# Designing an antibody against a thioredoxin

How does an antibody cover a surface that is partly oily and partly polar? The site on this thioredoxin, from an unclassified Armatimonadota bacterium, mixes hydrophobic side chains with hydroxyls, an amide and an acid, spread over helices, strands and loops. Burying the oily groups is generally favorable, but polar groups that lose their water need new partners.

Target: MSNPIIQLTTANFKSEVLDNETPILIDFWAPWCGPCRAMKPILAEVAETVAGKARIAQLNVDDEPEIASIFGISSIPTCYLMKGNRALTSFTGVLPPGEVASRILAKVDTV

Starting antibody Fv: VH: QVQLQQPGAEVVKPGASVRLSCKASGYNFLYSLMNWVKQRPGQGLEWIGNIAPAINMINHNEKFKSKATLTADTSSSTAYMQLSSLTSDDSAVYYCARRGRGGRAFLYWGQGTTLTVSS VL: DVQMTQSPASLSVSVGETVTITCRASENINNELAWYQQKQGKSPQLLVYAASNLAAGVPSRFSGSGSGTQYSLKINSLQSEDFGSYYCQHYNGATVTFGSGTKLEIK

In silico complex, binder last:
Amino acid sequence: MSNPIIQLTTANFKSEVLDNETPILIDFWAPWCGPCRAMKPILAEVAETVAGKARIAQLNVDDEPEIASIFGISSIPTCYLMKGNRALTSFTGVLPPGEVASRILAKVDTV
Amino acid sequence: QVQLQQPGAEVVKPGASVRLSCKASGYNFLYSLMNWVKQRPGQGLEWIGNIAPAINMINHNEKFKSKATLTADTSSSTAYMQLSSLTSDDSAVYYCARRGRGGRAFLYWGQGTTLTVSS
Amino acid sequence: DVQMTQSPASLSVSVGETVTITCRASENINNELAWYQQKQGKSPQLLVYAASNLAAGVPSRFSGSGSGTQYSLKINSLQSEDFGSYYCQHYNGATVTFGSGTKLEIK
């Protein structure tokens, strides 16, 4: 896989997201969240589909409560598509891999 | 005691720019979204956009993307909105607002700044 | 993007009457809807969040209900201080959308 899923923390958030011009989809999740666990295989498939155009990441809201607070995360899973310091779109809940990929490509292809 | 302080009024000429301010206190300014809302006289509420100060993340209503520039000064806990190329359509009350604990609803609102664009 | 259709645009009613204001979303918004009251010359005030939860200090004569795409604010036994404008609001994760508003006037 040429587009590995990035594990985001407070320590690497700036370098991986804010200082990087390549779009990144961030999955906000927690281990106790059943639907969140269904997202991991979906994101692996999406990462293959969007390779070269977008990166895929996850952020554990229990480990990184400050970042989750900044994004106003009140339900999980929630995904944000970021480019640098700008949010391009977001959605809540589990979606099929084709739908997730389509939402990413719709935003990154309109640059 | 969350407080959002805005100047009461601004009067500007058409074609100019103005920078509106919203000074926050009583919460951690860095770790919260600050929202901006427009209301023309006798009309409804329109969301302009928001900013997350700690990471300078900015979201806009598409209608206002070229009109409004959102910034923040974390050292003074102040959010700013610059409005450019002012016309009479920009005459309105502008509010800053933030969410309450545990939700996305705007619990805290500034008193609003009345902007008058007058020739 | 989610579109919010609020109705009616205005109502003329008397103190003591019961009022219902509705908001329809263009898609399922999973109860992520708030209601605000705005009195003339004042900032909006939160009444209801998450479709049905009253904000602190809001009188029990106010109630929110609905699910999916259809939501309502009900005001039982109107008081003189309840006249003003009312707005619904949805937050979709990237943008915020307000309804067009309902002006509640004394008959």

Residues are numbered sequentially along each chain, without an antibody numbering scheme. Every structure and outcome here is a computed prediction rather than a measurement.

At the start, heavy-chain CDR-H1 and CDR-H2 meet the target's helical residues, including L18, I70 and F71, while light-chain CDR-L3 reaches its strand residues T89 and S90. Each round modifies the running best, which is initially this design.

Round 1. Heavy-chain N59→F replaces a CDR-H2 asparagine that only grazes target A87. The substitution leaves predicted affinity about the same and is not kept. The pose shifts: F59 lies against target L18, I70 and N85, while heavy-chain I55 leaves L18 and I70. The ring seems to trade one set of hydrophobic contacts for another.

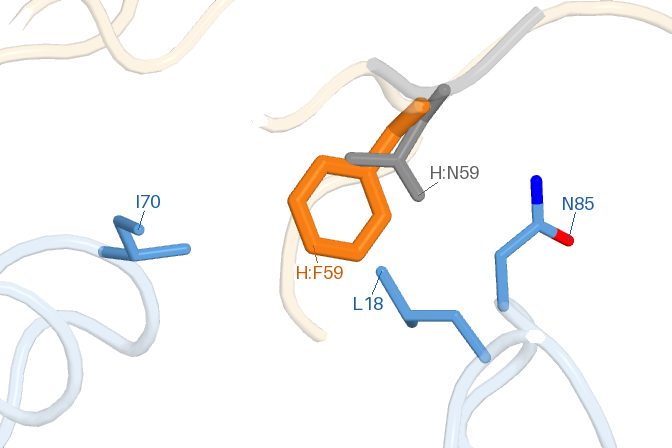
Heavy-chain N59→F near target L18, I70 and N85, with the old binder laid onto the new pose (old side chain gray, new orange, target blue). Only one of the repeated predictions is pictured each time, with dashes for its possible hydrogen bonds; the text follows the consensus of the predictions, so the two can differ.

Round 2. Heavy-chain Y31→T alters a CDR-H1 residue that rests on target E66 and I70 and makes a backbone hydrogen bond to S69. The model puts the variant roughly level with the running best, and Y31 stays. Threonine merely brushes S69, so the ring's contacts apparently contribute little.

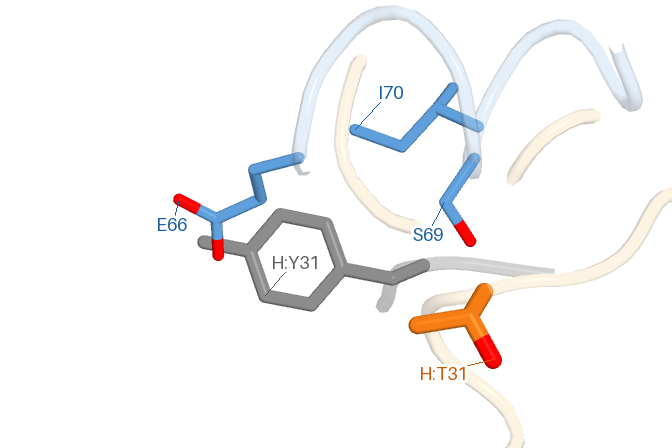
Heavy-chain Y31→T with target E66, S69 and I70.

Round 3. Heavy-chain I55→S changes the CDR-H2 residue nestled against target L18, I70 and F71. Predicted affinity falls steeply relative to the running best. No reliable pose emerges, but a small hydroxyl side chain is presumably a poor cover for three hydrophobic neighbors.

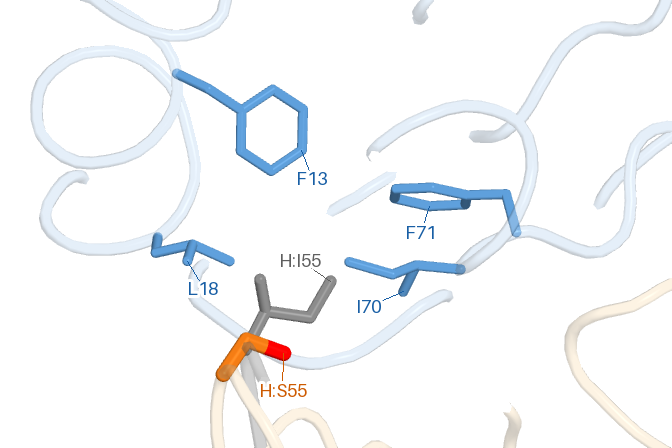
Heavy-chain I55→S with target F13, L18, I70 and F71.

Round 4. Heavy-chain A52→L enlarges a CDR-H2 residue in faint contact with target I70. Carrying it, the antibody is predicted to be a much weaker binder than the running best. The model cannot place it with confidence, perhaps because there is room here for little more than a methyl group.

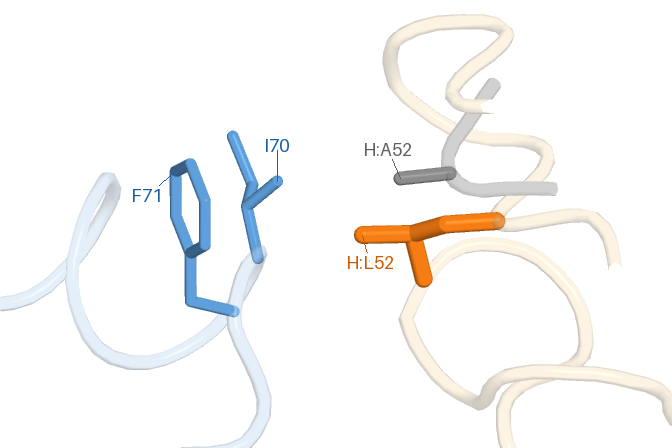
Heavy-chain A52→L with target I70 and F71.

Round 5. Heavy-chain A52→F puts a flat aromatic ring at the same spot beside target I70. This substitution sharply decreases predicted affinity, again leaving the pose uncertain. Two bulky hydrophobes with the same result suggest a limit on size.

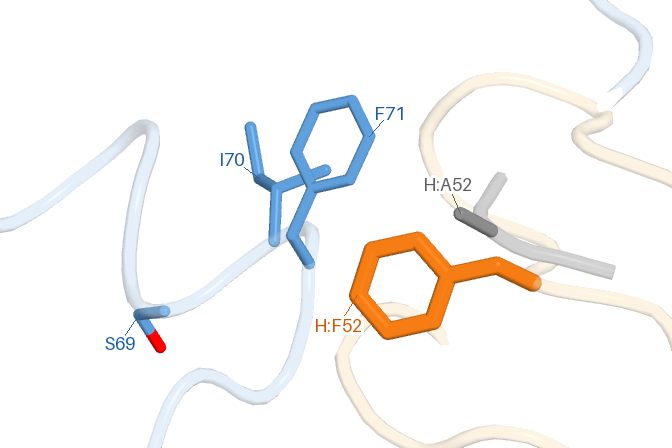
Heavy-chain A52→F with target S69, I70 and F71.

Round 6. Heavy-chain I55→M offers target L18, I70 and F71 a flexible, unbranched side chain in place of isoleucine. The antibody shows a large loss in computed affinity and has no dependable pose. Since methionine is also hydrophobic, isoleucine's compact, branched shape probably matters too.

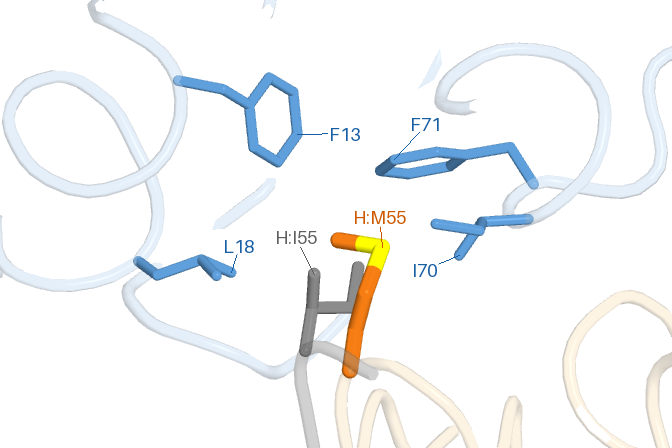
Heavy-chain I55→M with target F13, L18, I70 and F71.

Round 7. Heavy-chain L33→K introduces a positive charge in CDR-H1, where leucine just reaches target I70. Predicted affinity rises, and this variant becomes the running best. Lysine lightly touches target I70, F71 and Y80. Its hydrocarbon stem and polar tip may suit the boundary between oily residues and a tyrosine hydroxyl, though such faint contacts are thin evidence.

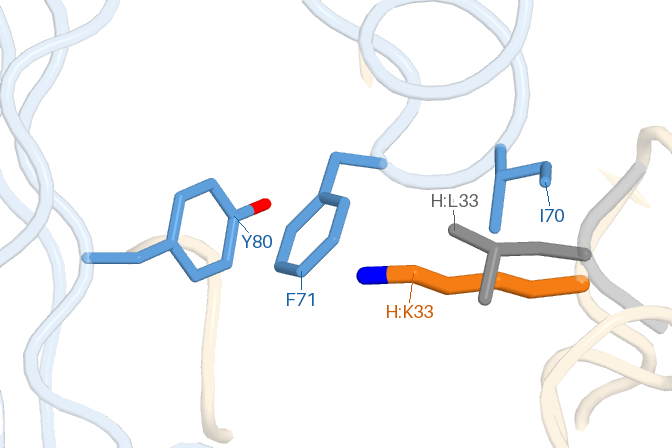
Heavy-chain L33→K with target I70, F71 and Y80.

Round 8. Heavy-chain M57→Y swaps a CDR-H2 side chain that lies across target F71, M82 and N85. With tyrosine, the antibody is expected to bind far more weakly than the running best. There is no trustworthy pose to inspect, but a rigid ring with a polar tip may not settle where methionine can bend to fit.

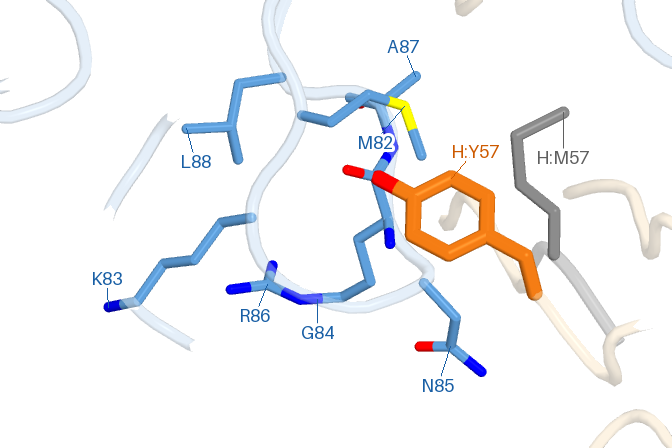
Heavy-chain M57→Y laid onto the earlier design's pose, beside target residues M82 through L88.

Round 9. Light-chain A94→V adds two methyl groups to a CDR-L3 residue sitting on target A87 and T89. The substitution greatly increases predicted affinity and joins the running best. Valine keeps the same partners, and heavy-chain Y31 regains its backbone hydrogen bond to target S69. A little more bulk likely fills the space over the strand more snugly.

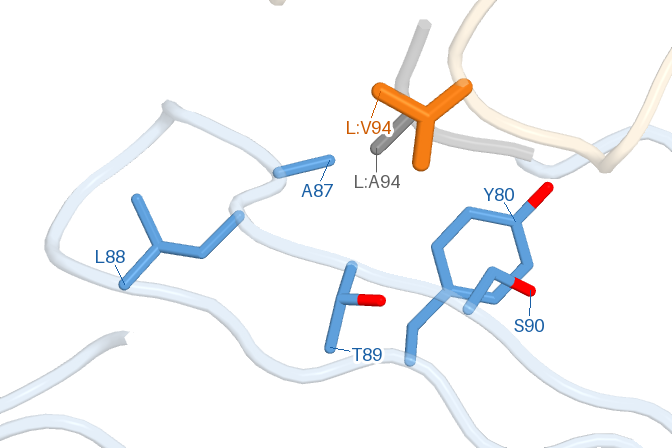
Light-chain A94→V with target Y80, A87, L88, T89 and S90.

Round 10. Heavy-chain R101→K and G103→S arrive together in CDR-H3, where R101 has no consistent target contact and G103 skims target S74. The pair brings a gain in predicted affinity, and both are carried forward. Their contacts are essentially unchanged, while heavy-chain M57 loses its contact with target N85. None of this explains the gain, and neither substitution can be credited alone.

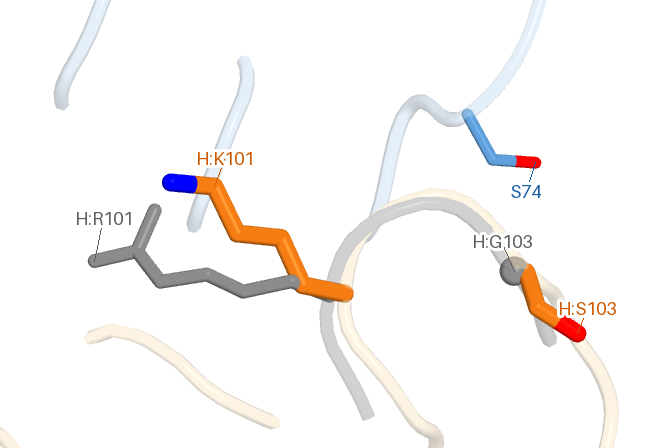
Heavy-chain R101→K and G103→S, with target S74.

Round 11. Heavy-chain R104→Y replaces a CDR-H3 arginine loosely touching target S74, T78, Y80, S90 and T92. For this variant, modelled affinity drops far below the running best. Yet tyrosine presses against target G72 and S74 and hydrogen-bonds to the G72 backbone. Arginine's long, charged side chain may suit that hydroxyl-rich surface better than its light contacts imply.

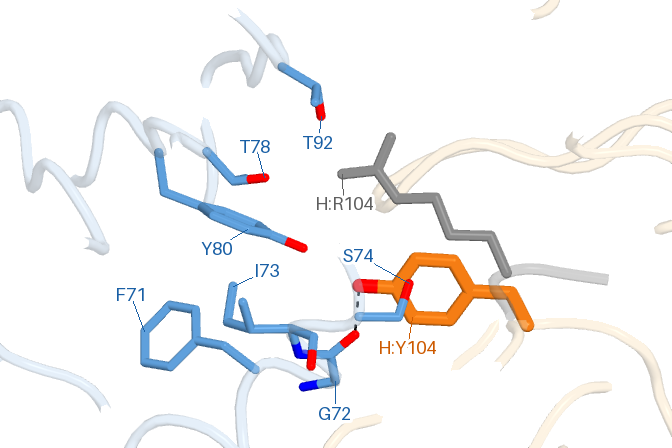
Heavy-chain R104→Y with target F71 through S74, T78, Y80 and T92.

Round 12. Light-chain N92→L makes a CDR-L3 residue hydrophobic where it had slight contact with target S90. The variant is predicted to be a much weaker binder than the running best. Leucine finds no stable partner, and neighboring light-chain G93 loses its backbone hydrogen bond to target Y80. Asparagine may help hold the loop in shape for that bond.

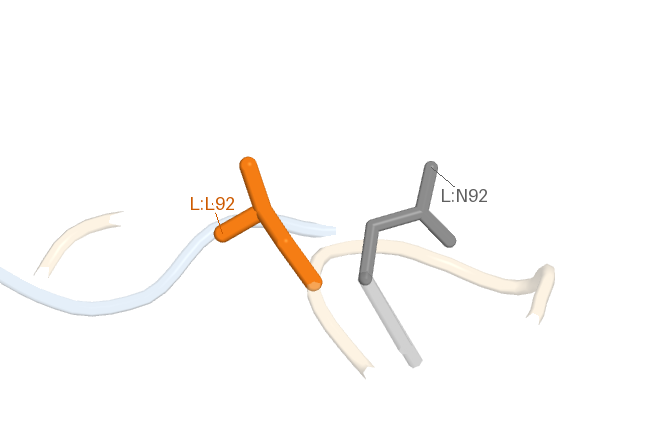
Light-chain N92→L, with no target residue near enough to be drawn.

Round 13. Heavy-chain I55→P changes a residue that now makes a backbone hydrogen bond to target N85 as well as covering L18, I70 and F71. The substitution cuts predicted affinity heavily, and no convincing pose results. Like serine and methionine, proline probably cannot reproduce isoleucine's fit, and it also constrains the backbone.

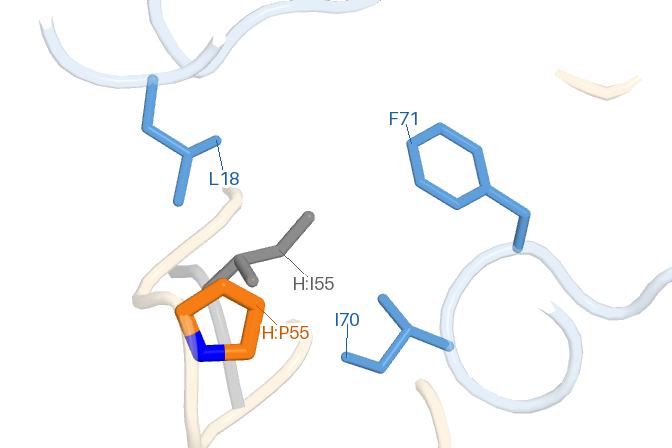
Heavy-chain I55→P with target L18, I70 and F71.

Round 14. Heavy-chain M57→Q puts an amide where methionine now contacts target F71, M82 and A87. The model shows a large loss in affinity relative to the running best and leaves the pose unresolved. Glutamine is similar in length and flexibility, so this result and the tyrosine one together suggest that the position needs a nonpolar end.

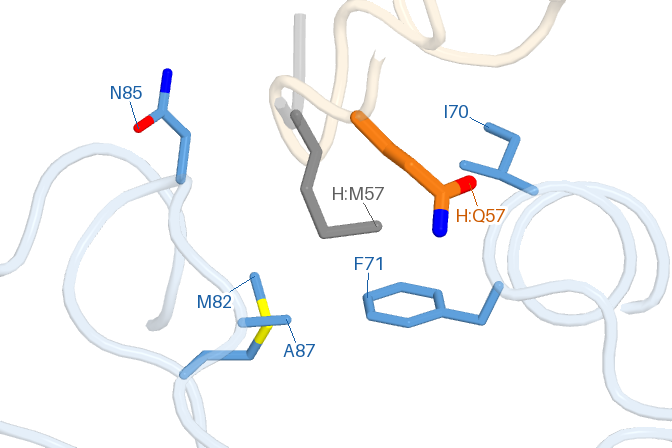
Heavy-chain M57→Q with target I70, F71, M82, N85 and A87.

Round 15. Heavy-chain I55→R brings a long, charged side chain to the position facing target L18, I70 and F71. Predicted affinity falls a long way. Arginine keeps L18 and I70 and forms a salt bridge with target E66, but gives up F71. Heavy-chain K33 also loses its packing against target F71 and a hydrogen bond to Y80. The salt bridge apparently cannot make up for the disturbed hydrophobic fit.

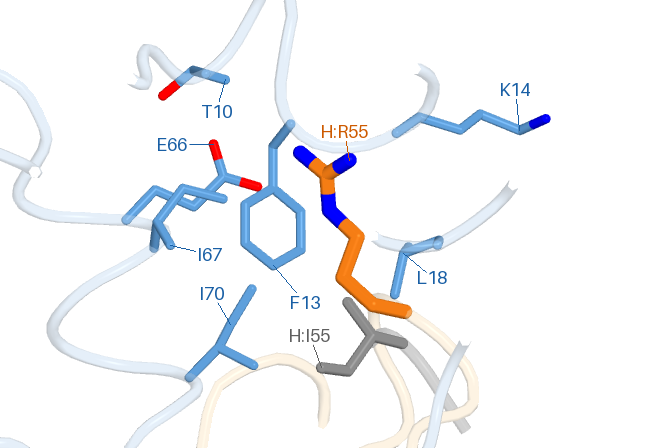
Heavy-chain I55→R amid target residues including L18, E66 and I70.

Round 16. Light-chain V94→F enlarges the residue resting on target T89. Carrying phenylalanine, the antibody is expected to bind much more weakly than the running best. The ring spreads over target A87, T89 and S90, and heavy-chain M57 picks up target Y80, so lack of contact is not the obvious problem. Valine seems close to the preferred size, with alanine too small and phenylalanine too large.

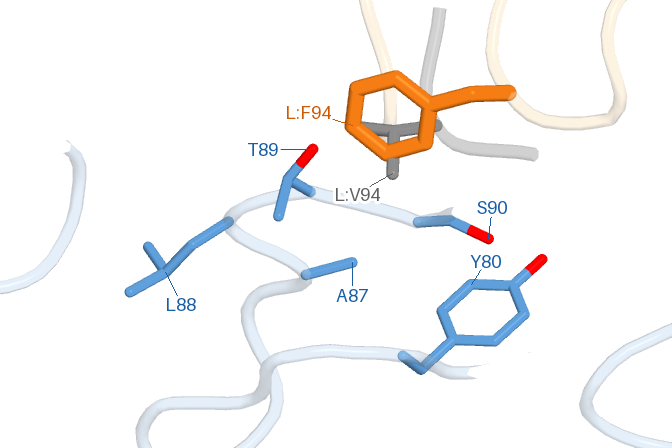
Light-chain V94→F with target Y80 and A87 through S90.

Round 17. Heavy-chain N59→S shortens the asparagine at the fringe of target A87. This substitution decreases predicted affinity and is not kept. Serine still grazes A87, but hydrogen bonds are reshuffled: heavy-chain I58 gains backbone bonds to target N85 and A87, while heavy-chain I55 loses its bond to N85. Since phenylalanine was tolerated earlier, a small side chain may support the loop less well, though the contacts give no clear answer.

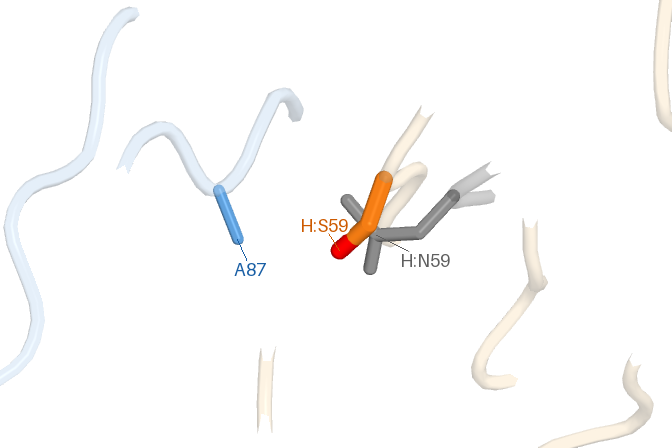
Heavy-chain N59→S with target A87.

Round 18. Light-chain G93→S adds a side chain to the CDR-L3 glycine whose backbone hydrogen-bonds to target Y80. The antibody shows a large loss in predicted affinity relative to the running best. Serine leans on Y80, but the backbone bond is gone. Glycine may allow a close approach or a loop conformation that serine hinders.

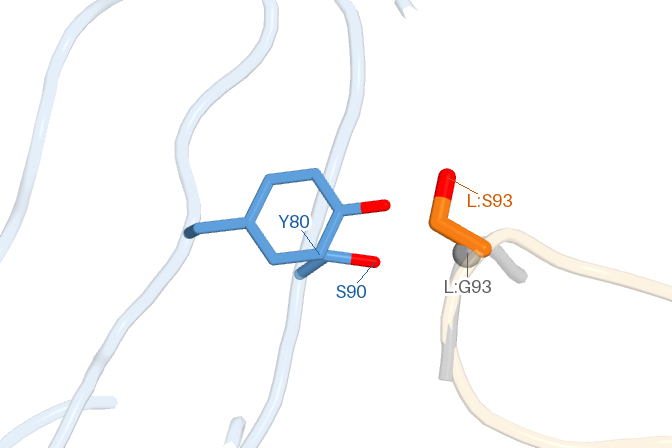
Light-chain G93→S with target Y80 and S90.

The best design overall comes from round 10 and carries heavy-chain L33→K, R101→K and G103→S with light-chain A94→V. It is predicted to bind far better than the starting antibody, and its interface is modelled with confidence.

Final antibody Fv: VH: QVQLQQPGAEVVKPGASVRLSCKASGYNFLYSKMNWVKQRPGQGLEWIGNIAPAINMINHNEKFKSKATLTADTSSSTAYMQLSSLTSDDSAVYYCARRGKGSRAFLYWGQGTTLTVSS VL: DVQMTQSPASLSVSVGETVTITCRASENINNELAWYQQKQGKSPQLLVYAASNLAAGVPSRFSGSGSGTQYSLKINSLQSEDFGSYYCQHYNGVTVTFGSGTKLEIK

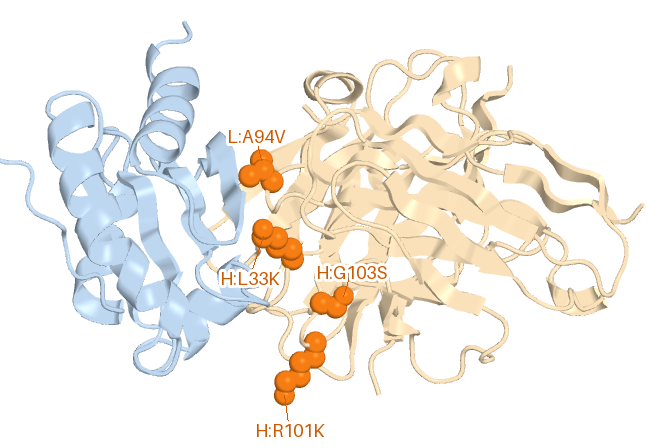
The final complex, with the target pale blue, the antibody pale orange and side chains that differ from the start as orange spheres.

What does this target want? The predictions favor closely fitted hydrophobic side chains in CDR-H2: branched heavy-chain I55 on target L18, I70 and F71, and flexible, nonpolar heavy-chain M57 on target F71, M82 and A87. Nearby, they favor a small residue at heavy-chain 52. Over target T89, light-chain 94 does best with the modest bulk of valine.

Around these contacts, the predictions favor polar groups. Heavy-chain K33 lies against target F71 and hydrogen-bonds to Y80 in the final model, and heavy-chain R104 is preferred to tyrosine beside the target's hydroxyls. Light-chain N92 and G93 appear to preserve a backbone hydrogen bond to target Y80. Heavy-chain K101 and S103 are supported only as a pair, while heavy-chain 31 accepts threonine as readily as tyrosine.

The substitutions to avoid, on these predictions, are those that reshape heavy-chain I55 or M57, crowd heavy-chain 52 or light-chain 93 and 94, or shrink heavy-chain N59 to serine. An added salt bridge or aromatic contact is no reason to give up a close fit.